Interviewer: Which part of the target does the binder cover?

Designer: The target is the alpha subunit of prefoldin from Mucoromycota; prefoldin is a chaperone that helps other proteins fold. The binder covers a mostly helical surface where oily side chains sit among lysines and polar groups, plus a smaller patch of loop and strand. Every structure and outcome here is computed: these are forecasts of how binding shifts, and no experiment stands behind them.

Interviewer: Here are the two chains, numbered from one.

Target: MAQQVNITDLDLPSLQQVKSQLEEELNHLTQSYSKLKAVQGRFTDCAESVNSLKQEKSEGKLSNVSKVIVDIGTGYFVEKSVNDATSFYKDKVEFVKNNLVTLEKTITDKQSTLRAIVNVMQDKLQEQQQKK

Starting binder: GSSSSSKVTVHAVFHTRARAERIIERLKEESPEKMENLRVIFNDDDKSVDIEVDSEAKAYFILVNFEEDGEPEVFVIKN

Backbone model:
Amino acid sequence: MAQQVNITDLDLPSLQQVKSQLEEELNHLTQSYSKLKAVQGRFTDCAESVNSLKQEKSEGKLSNVSKVIVDIGTGYFVEKSVNDATSFYKDKVEFVKNNLVTLEKTITDKQSTLRAIVNVMQDKLQEQQQKK
Amino acid sequence: GSSSSSKVTVHAVFHTRARAERIIERLKEESPEKMENLRVIFNDDDKSVDIEVDSEAKAYFILVNFEEDGEPEVFVIKN
């Protein structure tokens, strides 16, 4: 359980400011997550395409396909063997996957904090309305 | 418990310094308000960059933009 000592000491206007700031941050992080998922999808599609060429070559269905052109980002294209291209794309997918795991944890932790803030705000509103 | 007031340092290793410079400059041109008040330090090894940002959200914004460009080889967020 995260330590929540300081949020119970804040008044309602201060809690609203912290809530709004956290919501804005979560909005940006969620957008980053969606974009990074798209990046992972593109590299996954590339990896599957090169793997299909590799499989067809090993089965003898394609001849004379030994190299492919790989987009390594920012418009840079390099010639790689089919095996090297497969490794390149698989490594990129794994790298992006690890970054997604870390980002998801950051989002989850901030969502838990936001829920705690909302709960404290609800308790303070209820106390305010009950004290008459 | 204030959120995001602490500095976060991004450490990224690129394929080359020229790619790092090009990608960072393009990002500054395309998103100047998000790149405001960040400090970019190109390290002596000519391949790595340290970027001081004011929030984790900015660090991940930077990561996504690097990843869309096929970079970096290494990405570490330091607190």

Interviewer: What holds the starting design in place?

Designer: Mainly the binder's second helix. Its Ala57 and Tyr60 rest on the target's Leu29, and Tyr60 also reaches Leu103 and Thr106. Further along, Leu63 meets the target's Asn99, and Val64 covers Ser32, Lys35 and Leu36. Charge and polarity help too: binder Glu56 pairs with the target's Lys110, and Glu67 hydrogen-bonds to Asn99. On the first helix, Arg19 hydrogen-bonds to the target's Thr74.

Interviewer: Trial 1 is S55H/A57P, a loop residue and a helix residue near the target's Glu25 and Leu29. How does it fare?

Designer: Predicted binding is much weaker, and the starting design stays the current lead. Ser55 only grazed Glu25, while Ala57 sat against Leu29. With both replacements in, the model settles on no reliable pose, so there are no new contacts to read. Proline tends to disrupt helices, which may be part of the trouble, but the pair can't be separated.

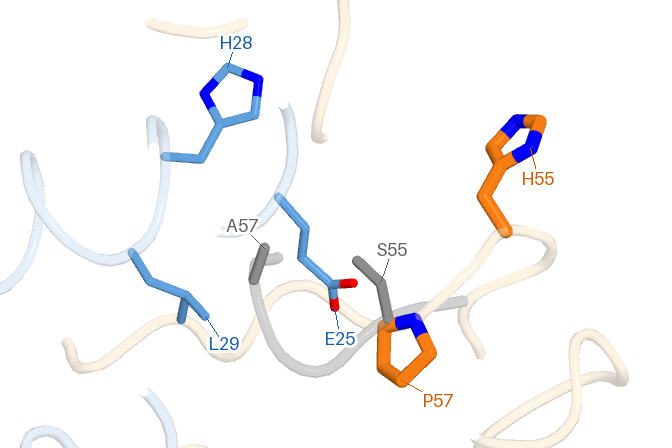
Close-up of S55H/A57P laid onto the earlier design's pose, with the old side chains gray, the new ones orange and the target's Glu25, His28 and Leu29 blue. Only one of the repeated predictions is pictured each time, with dashes for its possible hydrogen bonds; some don't hold up in repeat predictions, and the text doesn't count them.

Interviewer: Trial 2 is R19A/F75I. One position is on the first helix by the target's Thr74, the other on the binder's last strand, near Phe95.

Designer: Predicted affinity is much higher, so both replacements carry forward in a new current lead. Ala19 gives up arginine's hydrogen bond to Thr74 but still rests against that residue. Phe75 had only brushed the target's Phe95; Ile75 sits firmly on it, and its backbone hydrogen-bonds to Asn99. The new contacts at 75 are a plausible source of the gain, though the two replacements came together and neither can claim it alone.

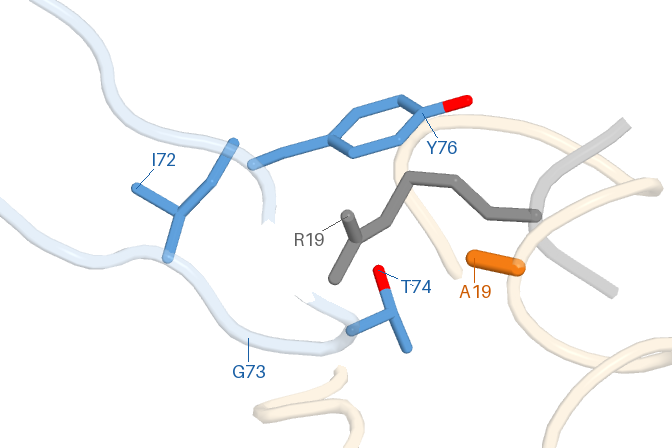
Close-up of R19A beside the target's Ile72, Gly73, Thr74 and Tyr76.

Interviewer: Trial 3 is S55P/E68A. Glu68 is on the second helix, against the target's Val39.

Designer: It comes out much weaker in predicted binding, and the current lead stands. Again no dependable pose emerges, so what replaces the light touch of Ser55 on Glu25, or the contact of Glu68 with Val39, is unknown. The contacts can't say which replacement does the harm.

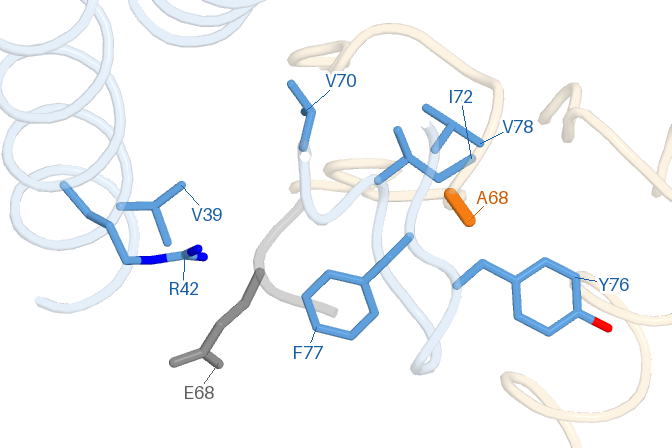
Close-up of E68A laid onto the earlier design's pose, with the target's Val39, Arg42, Ile72 and Tyr76 among the residues drawn.

Interviewer: Trial 4 is E56Y/E68V. Glu56 pairs with the target's Lys110 but also lies near Glu25, which has the same charge.

Designer: Predicted affinity is lower, and the current lead is kept. Tyr56 still rests on the target's Thr106, but the salt bridge to Lys110 is gone. Val68 makes only light contact with Val39 and Arg42, where glutamate had sat snugly on Val39. A likely factor is that tyrosine has no negative charge to offer Lys110, though E68V may contribute as well.

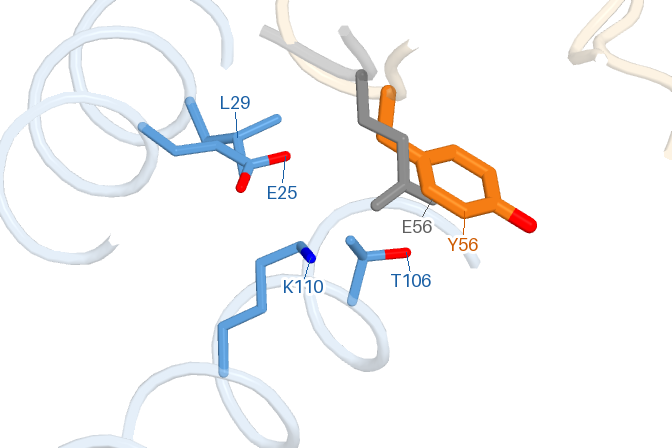
Close-up of E56Y beside the target's Glu25, Leu29, Thr106 and Lys110.

Interviewer: Trial 5 is A57V/Y60V, two valines on the face that meets the target's Leu29.

Designer: Much weaker predicted binding, so neither is kept. In the current lead, Ala57 rests on the target's Glu25 and Leu29, while Tyr60 spans Leu29, Thr102 and Leu103. The model can't place the double variant with confidence. Valine is much smaller than tyrosine and may leave part of that surface uncovered, but A57V could be at fault too.

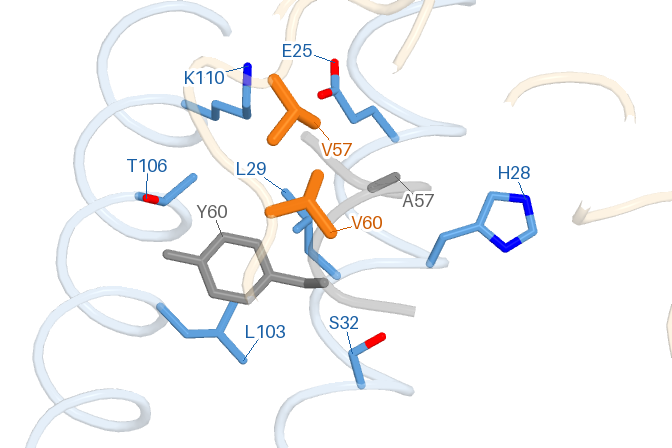
Close-up of A57V/Y60V laid onto the earlier design's pose, with the target's Glu25, Leu29, Leu103 and Thr106 among the residues drawn.

Interviewer: Trial 6 is A57G/I75V. Each takes away a little side chain, one on the helix and one on the strand.

Designer: Predicted affinity is much lower, and the current lead remains. Ala57 had its contacts with Glu25 and Leu29, and Ile75 had Phe95 and the backbone bond to Asn99. No trustworthy pose shows what becomes of them. Glycine tends to loosen helices, which may matter here, but the trial doesn't isolate it.

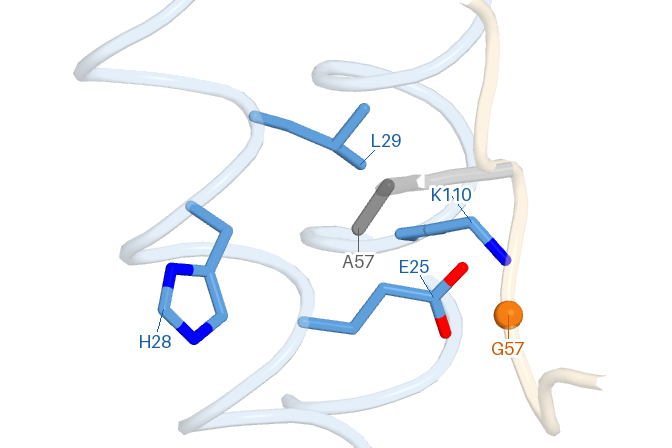
Close-up of A57G laid onto the earlier design's pose, with the target's Glu25, His28, Leu29 and Lys110.

Interviewer: Trial 7 is E71M/P72A, in the binder loop that faces the target's Lys92.

Designer: Predicted binding is stronger, and both replacements join the current lead, which now carries R19A/F75I/E71M/P72A. The contacts don't make the reason obvious. Met71 keeps a backbone hydrogen bond to Lys92 but loses glutamate's packing on the target's Phe43, Ile72 and Gly73. Ala72 merely grazes Lys92, where Pro72 had a backbone hydrogen bond. The one clear addition is a backbone bond from binder Val74 to Asn99.

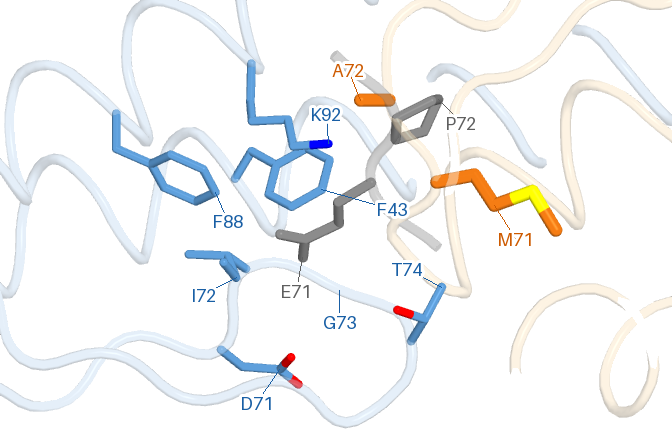
Close-up of E71M/P72A, with the target's Phe43, Ile72, Gly73 and Lys92 among the residues drawn.

Interviewer: Trial 8 is F61Y/E73M. Phe61 lies at the edge, near the target's Ser32, and Glu73 sits on Phe95.

Designer: It is predicted to bind more weakly, and the current lead holds. Yet the replaced residues touch what they touched before: Tyr61 skims Ser32, and Met73 rests on Phe95. The only listed loss is the contact between binder Tyr60 and the target's Thr106, which is thin evidence for a cause.

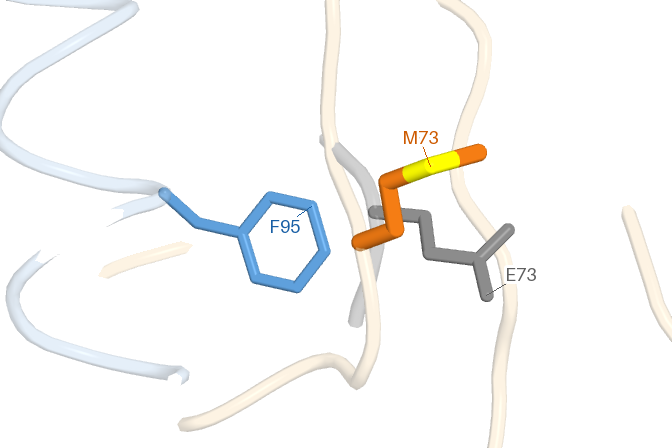
Close-up of E73M beside the target's Phe95.

Interviewer: Trial 9 is H15E/A19Q, both facing the strand-and-loop patch around the target's Ile72 and Thr74.

Designer: Predicted affinity is essentially unchanged, so the current lead stays. Glu15 loses histidine's contact with Ile72, and Gln19 trades alanine's contact with Thr74 for a faint one with Ile72. This patch may add little to the predicted binding, at least through these two side chains.

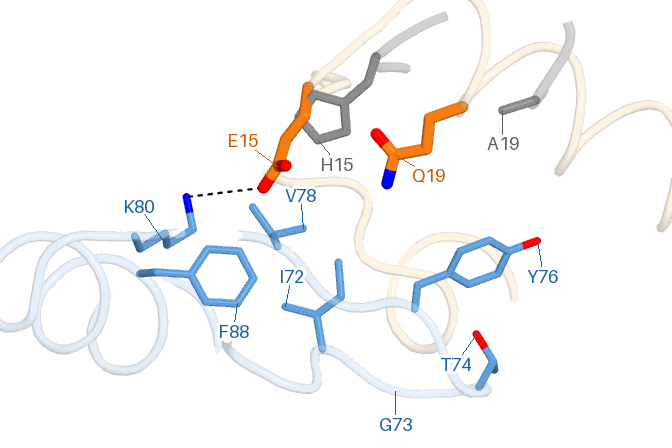
Close-up of H15E/A19Q, with the target's Ile72, Gly73, Thr74 and Tyr76 among the residues drawn.

Interviewer: Trial 10 is S6G/I75K, which places a charged lysine where isoleucine meets the target's Phe95.

Designer: There is no real change in predicted binding, and the replacements are not carried forward. Lys75 leaves Phe95 and only brushes Asn99, Gly6 drops a slight touch on the target's Met1, and Tyr60 loses Thr106. Contact between residue 75 and Phe95 may therefore matter less than trial 2 suggested.

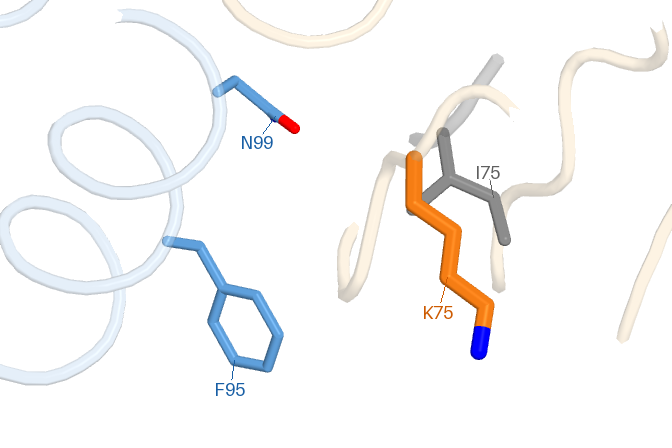
Close-up of I75K beside the target's Phe95 and Asn99.

Interviewer: Trial 11 is V64I/E68D, two close relatives of the residues they replace.

Designer: Predicted affinity holds level, and the current lead is unchanged. Ile64 covers the target's Ser32, Lys35 and Leu36 just as valine did. Asp68 keeps both the contact with Val39 and the salt bridge to Arg42. The likely reason is simple: oily stays oily, and acid stays acid. Elsewhere, Met71 gains contacts, while Tyr60, Glu67 and Ile75 each lose one.

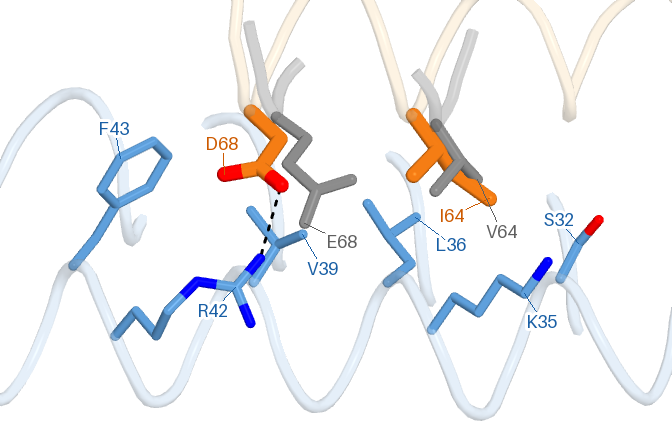
Close-up of V64I/E68D, with the target's Ser32, Leu36, Val39 and Arg42 among the residues drawn.

Interviewer: Trial 12 is E56A/V74I. Glu56 returns to the question of Lys110, and Val74 holds Asn99 through its backbone.

Designer: Predicted binding is much weaker, leaving the current lead in place. Ala56 loses the salt bridge to Lys110 and a backbone hydrogen bond to Glu25, keeping only faint contacts. Ile74 moves onto Phe95 and gives up the backbone bond to Asn99. Losing the negative charge opposite Lys110 probably hurts, as it may have in trial 4, but V74I shares the trial.

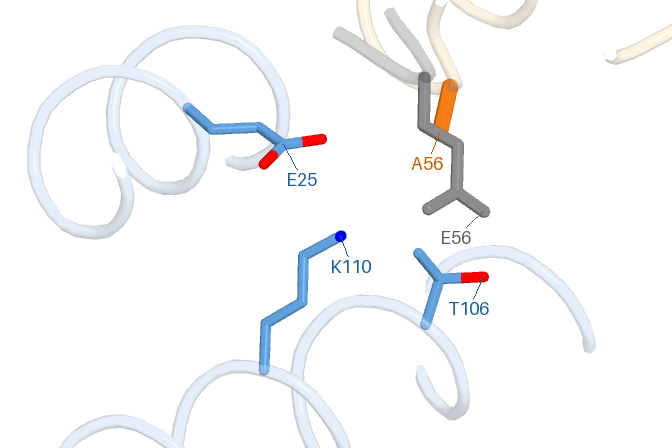
Close-up of E56A beside the target's Glu25, Thr106 and Lys110.

Interviewer: Trial 13 is L63W/D69M. Leu63 lies between the target's Leu36 and Asn99, and Asp69 pairs backbone to backbone with Thr74.

Designer: Predicted affinity drops sharply, and the current lead survives. The model finds no pose worth trusting, so the fate of those contacts is unknown. Tryptophan is far bulkier than leucine and may not fit there, but D69M is an equally open suspect.

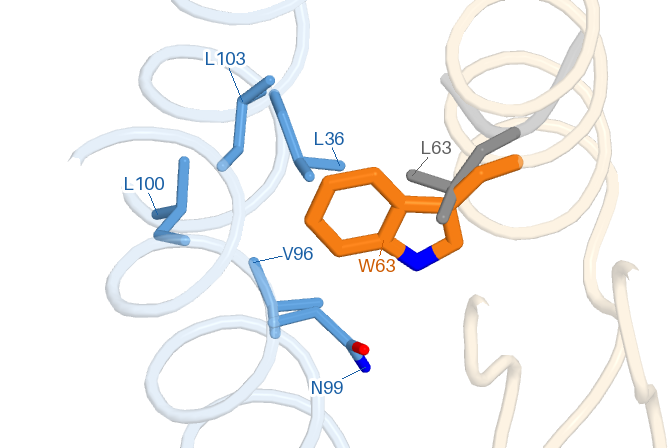
Close-up of L63W, with the target's Leu36, Val96, Asn99 and Leu103 among the residues drawn.

Interviewer: Trial 14 is L63F/E68H, putting two rings on the second helix.

Designer: The prediction is much weaker binding, so the current lead remains. Phe63 actually gains the target's Phe95 while keeping Leu36 and Asn99. His68 touches Lys35 and Val39 and makes a backbone hydrogen bond to Arg42, but the salt bridge is lost. Losing glutamate's negative charge beside Arg42 is a plausible cost, though L63F can't be cleared.

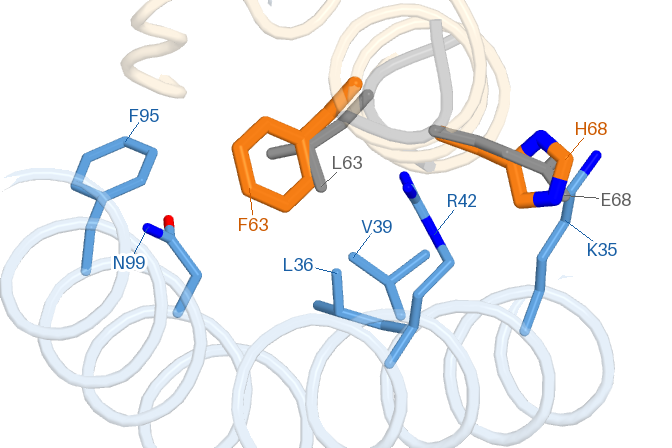
Close-up of L63F/E68H, with the target's Leu36, Val39, Arg42 and Phe95 among the residues drawn.

Interviewer: Trial 15 is S6M/R22Y, at the margin near the target's Met1 and Thr74.

Designer: Predicted binding stays about where it was, and the current lead is kept. Met6 settles onto Met1, which serine only grazed, while Tyr22 loses arginine's light touch on Thr74. Neither shift seems to count for much.

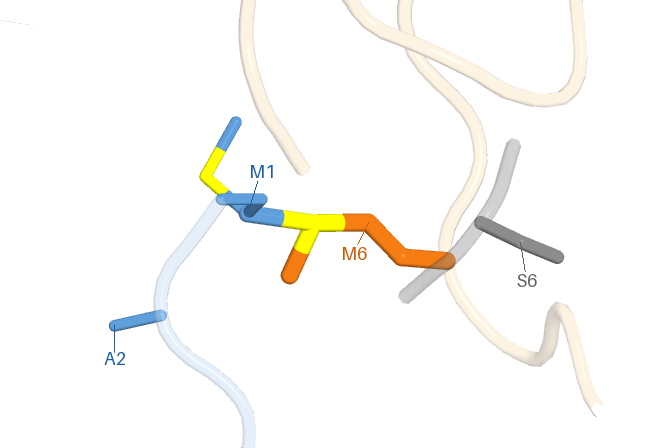
Close-up of S6M beside the target's Met1 and Ala2.

Interviewer: Trial 16 is L63F/E68W, the same phenylalanine with a different partner.

Designer: Predicted affinity is again much lower, and the current lead stands. Trp68 covers the target's Lys35, Ala38 and Val39, and Phe63 reaches Phe95, so there is no shortage of contact. What goes is the salt bridge to Arg42, along with Glu67's hydrogen bond to Asn99. Added bulk apparently doesn't make up for lost charge, although L63F is present in both trials and may be to blame.

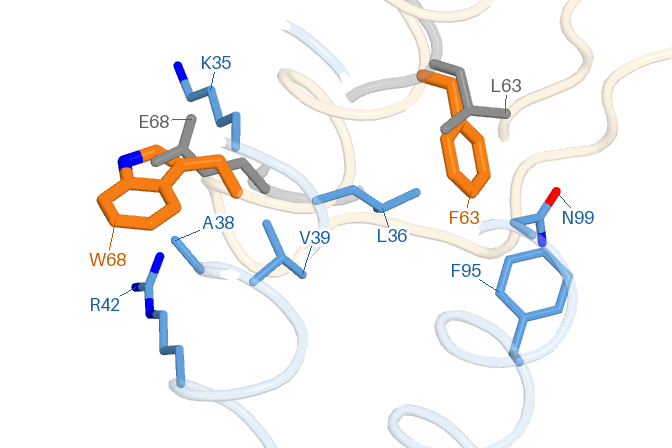
Close-up of L63F/E68W, with the target's Lys35, Val39, Arg42 and Phe95 among the residues drawn.

Interviewer: Trial 17 is E67I/V74H. Glu67 touches the target's Leu36 and hydrogen-bonds to Asn99.

Designer: Predicted binding is roughly equal, and the current lead doesn't change. Ile67 gives up that hydrogen bond and rests on the target's Phe43 and Phe95 instead. His74 loses its backbone bond to Asn99. Oily contact with the two phenylalanines may offset the polar losses.

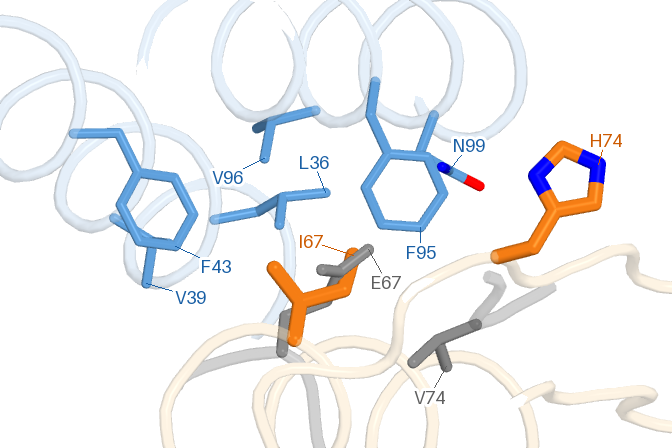
Close-up of E67I/V74H, with the target's Leu36, Phe43, Phe95 and Asn99 among the residues drawn.

Interviewer: Trial 18 is G1L/Y60Q. Residue 1 is away from the target, and Tyr60 rests on Leu29, Leu103 and Thr106.

Designer: Much lower predicted affinity, so the current lead is retained. Gln60 keeps no steady contact, and the whole pose shifts. Residue 1 touches nothing before or after, which points towards Y60Q without proving it. Glutamine lacks tyrosine's ring and is a poorer match for oily leucines.

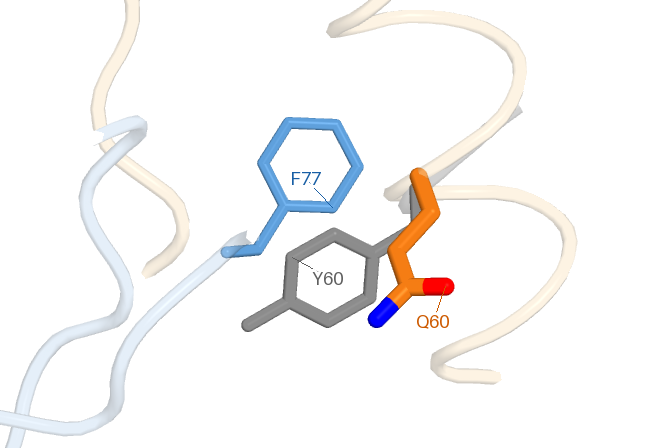
Close-up of Y60Q, with the old binder laid onto the new pose and the target's Phe77 drawn.

Interviewer: Trial 19 is S6L/G70P, with proline entering the loop near the target's Gly73 and Lys92.

Designer: Predicted binding barely moves, and the current lead is unchanged. Pro70 gains contact with the target's Phe43, Ile72, Gly73 and Phe88. Against that, Met71 loses its backbone bond to Lys92, Val74 loses its own to Asn99, and Leu6 no longer touches Met1. Gains and losses may simply cancel.

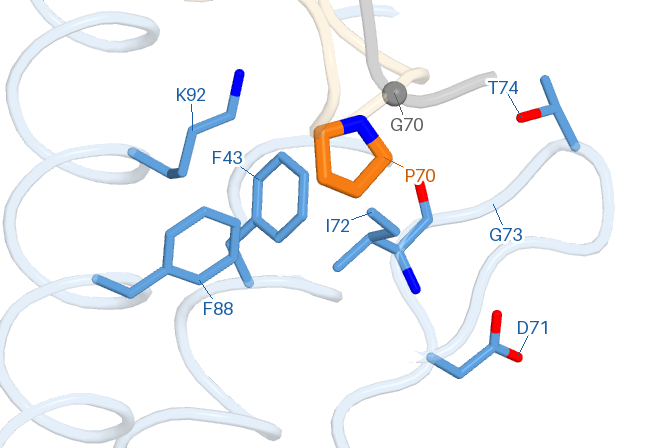
Close-up of G70P, with the target's Phe43, Ile72, Gly73 and Lys92 among the residues drawn.

Interviewer: So which design finishes as the best?

Designer: The one from trial 7, carrying R19A/F75I/E71M/P72A. Its predicted affinity is much higher than the starting design's, and its modelled interface is confident.

Final binder: GSSSSSKVTVHAVFHTRAAAERIIERLKEESPEKMENLRVIFNDDDKSVDIEVDSEAKAYFILVNFEEDGMAEVIVIKN

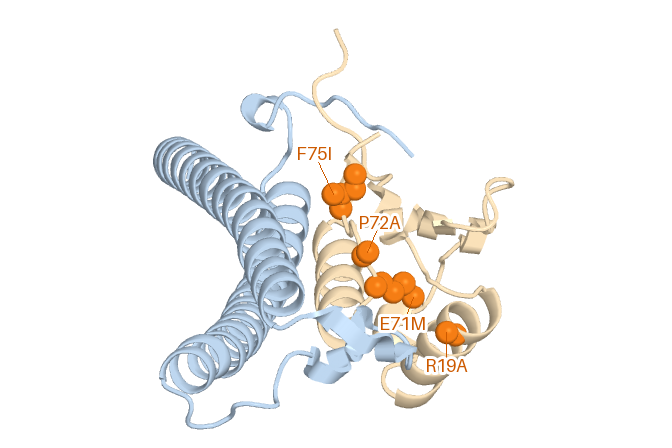
The whole final complex, with the target pale blue, the binder pale orange and the side chains that differ from the start shown as orange spheres.

Interviewer: What does this target want from a binder?

Designer: The predictions favor a second helix that keeps its character. Position 60 wants tyrosine's broad ring against the target's Leu29 and Leu103; valine and glutamine both coincide with large predicted losses. Position 57 seems to want alanine, since proline, valine and glycine all appear in much weaker trials, though always with a partner. Leucine looks best at 63, with the same caveat, as phenylalanine and tryptophan appear only in much weaker pairs.

Charge matters at two places. Position 56 favors glutamate opposite Lys110. Position 68 favors an acid near Arg42: aspartate is tolerated, while alanine, valine, histidine and tryptophan all appear in weaker trials. At 64, valine or isoleucine serves equally well.

Interviewer: And where is there freedom?

Designer: Positions 6, 15, 19, 22, 67 and 70 accept the later replacements tried with little predicted change. Position 75 is less clear: isoleucine arrives with a large predicted gain and lysine costs nothing, yet valine sits in a much weaker pair. In the loop, methionine at 71 and alanine at 72 are favored together, and nothing separates them. What to avoid is trading the acids at 56 and 68 for neutral side chains, or assuming that a bigger side chain with more contacts must raise predicted affinity.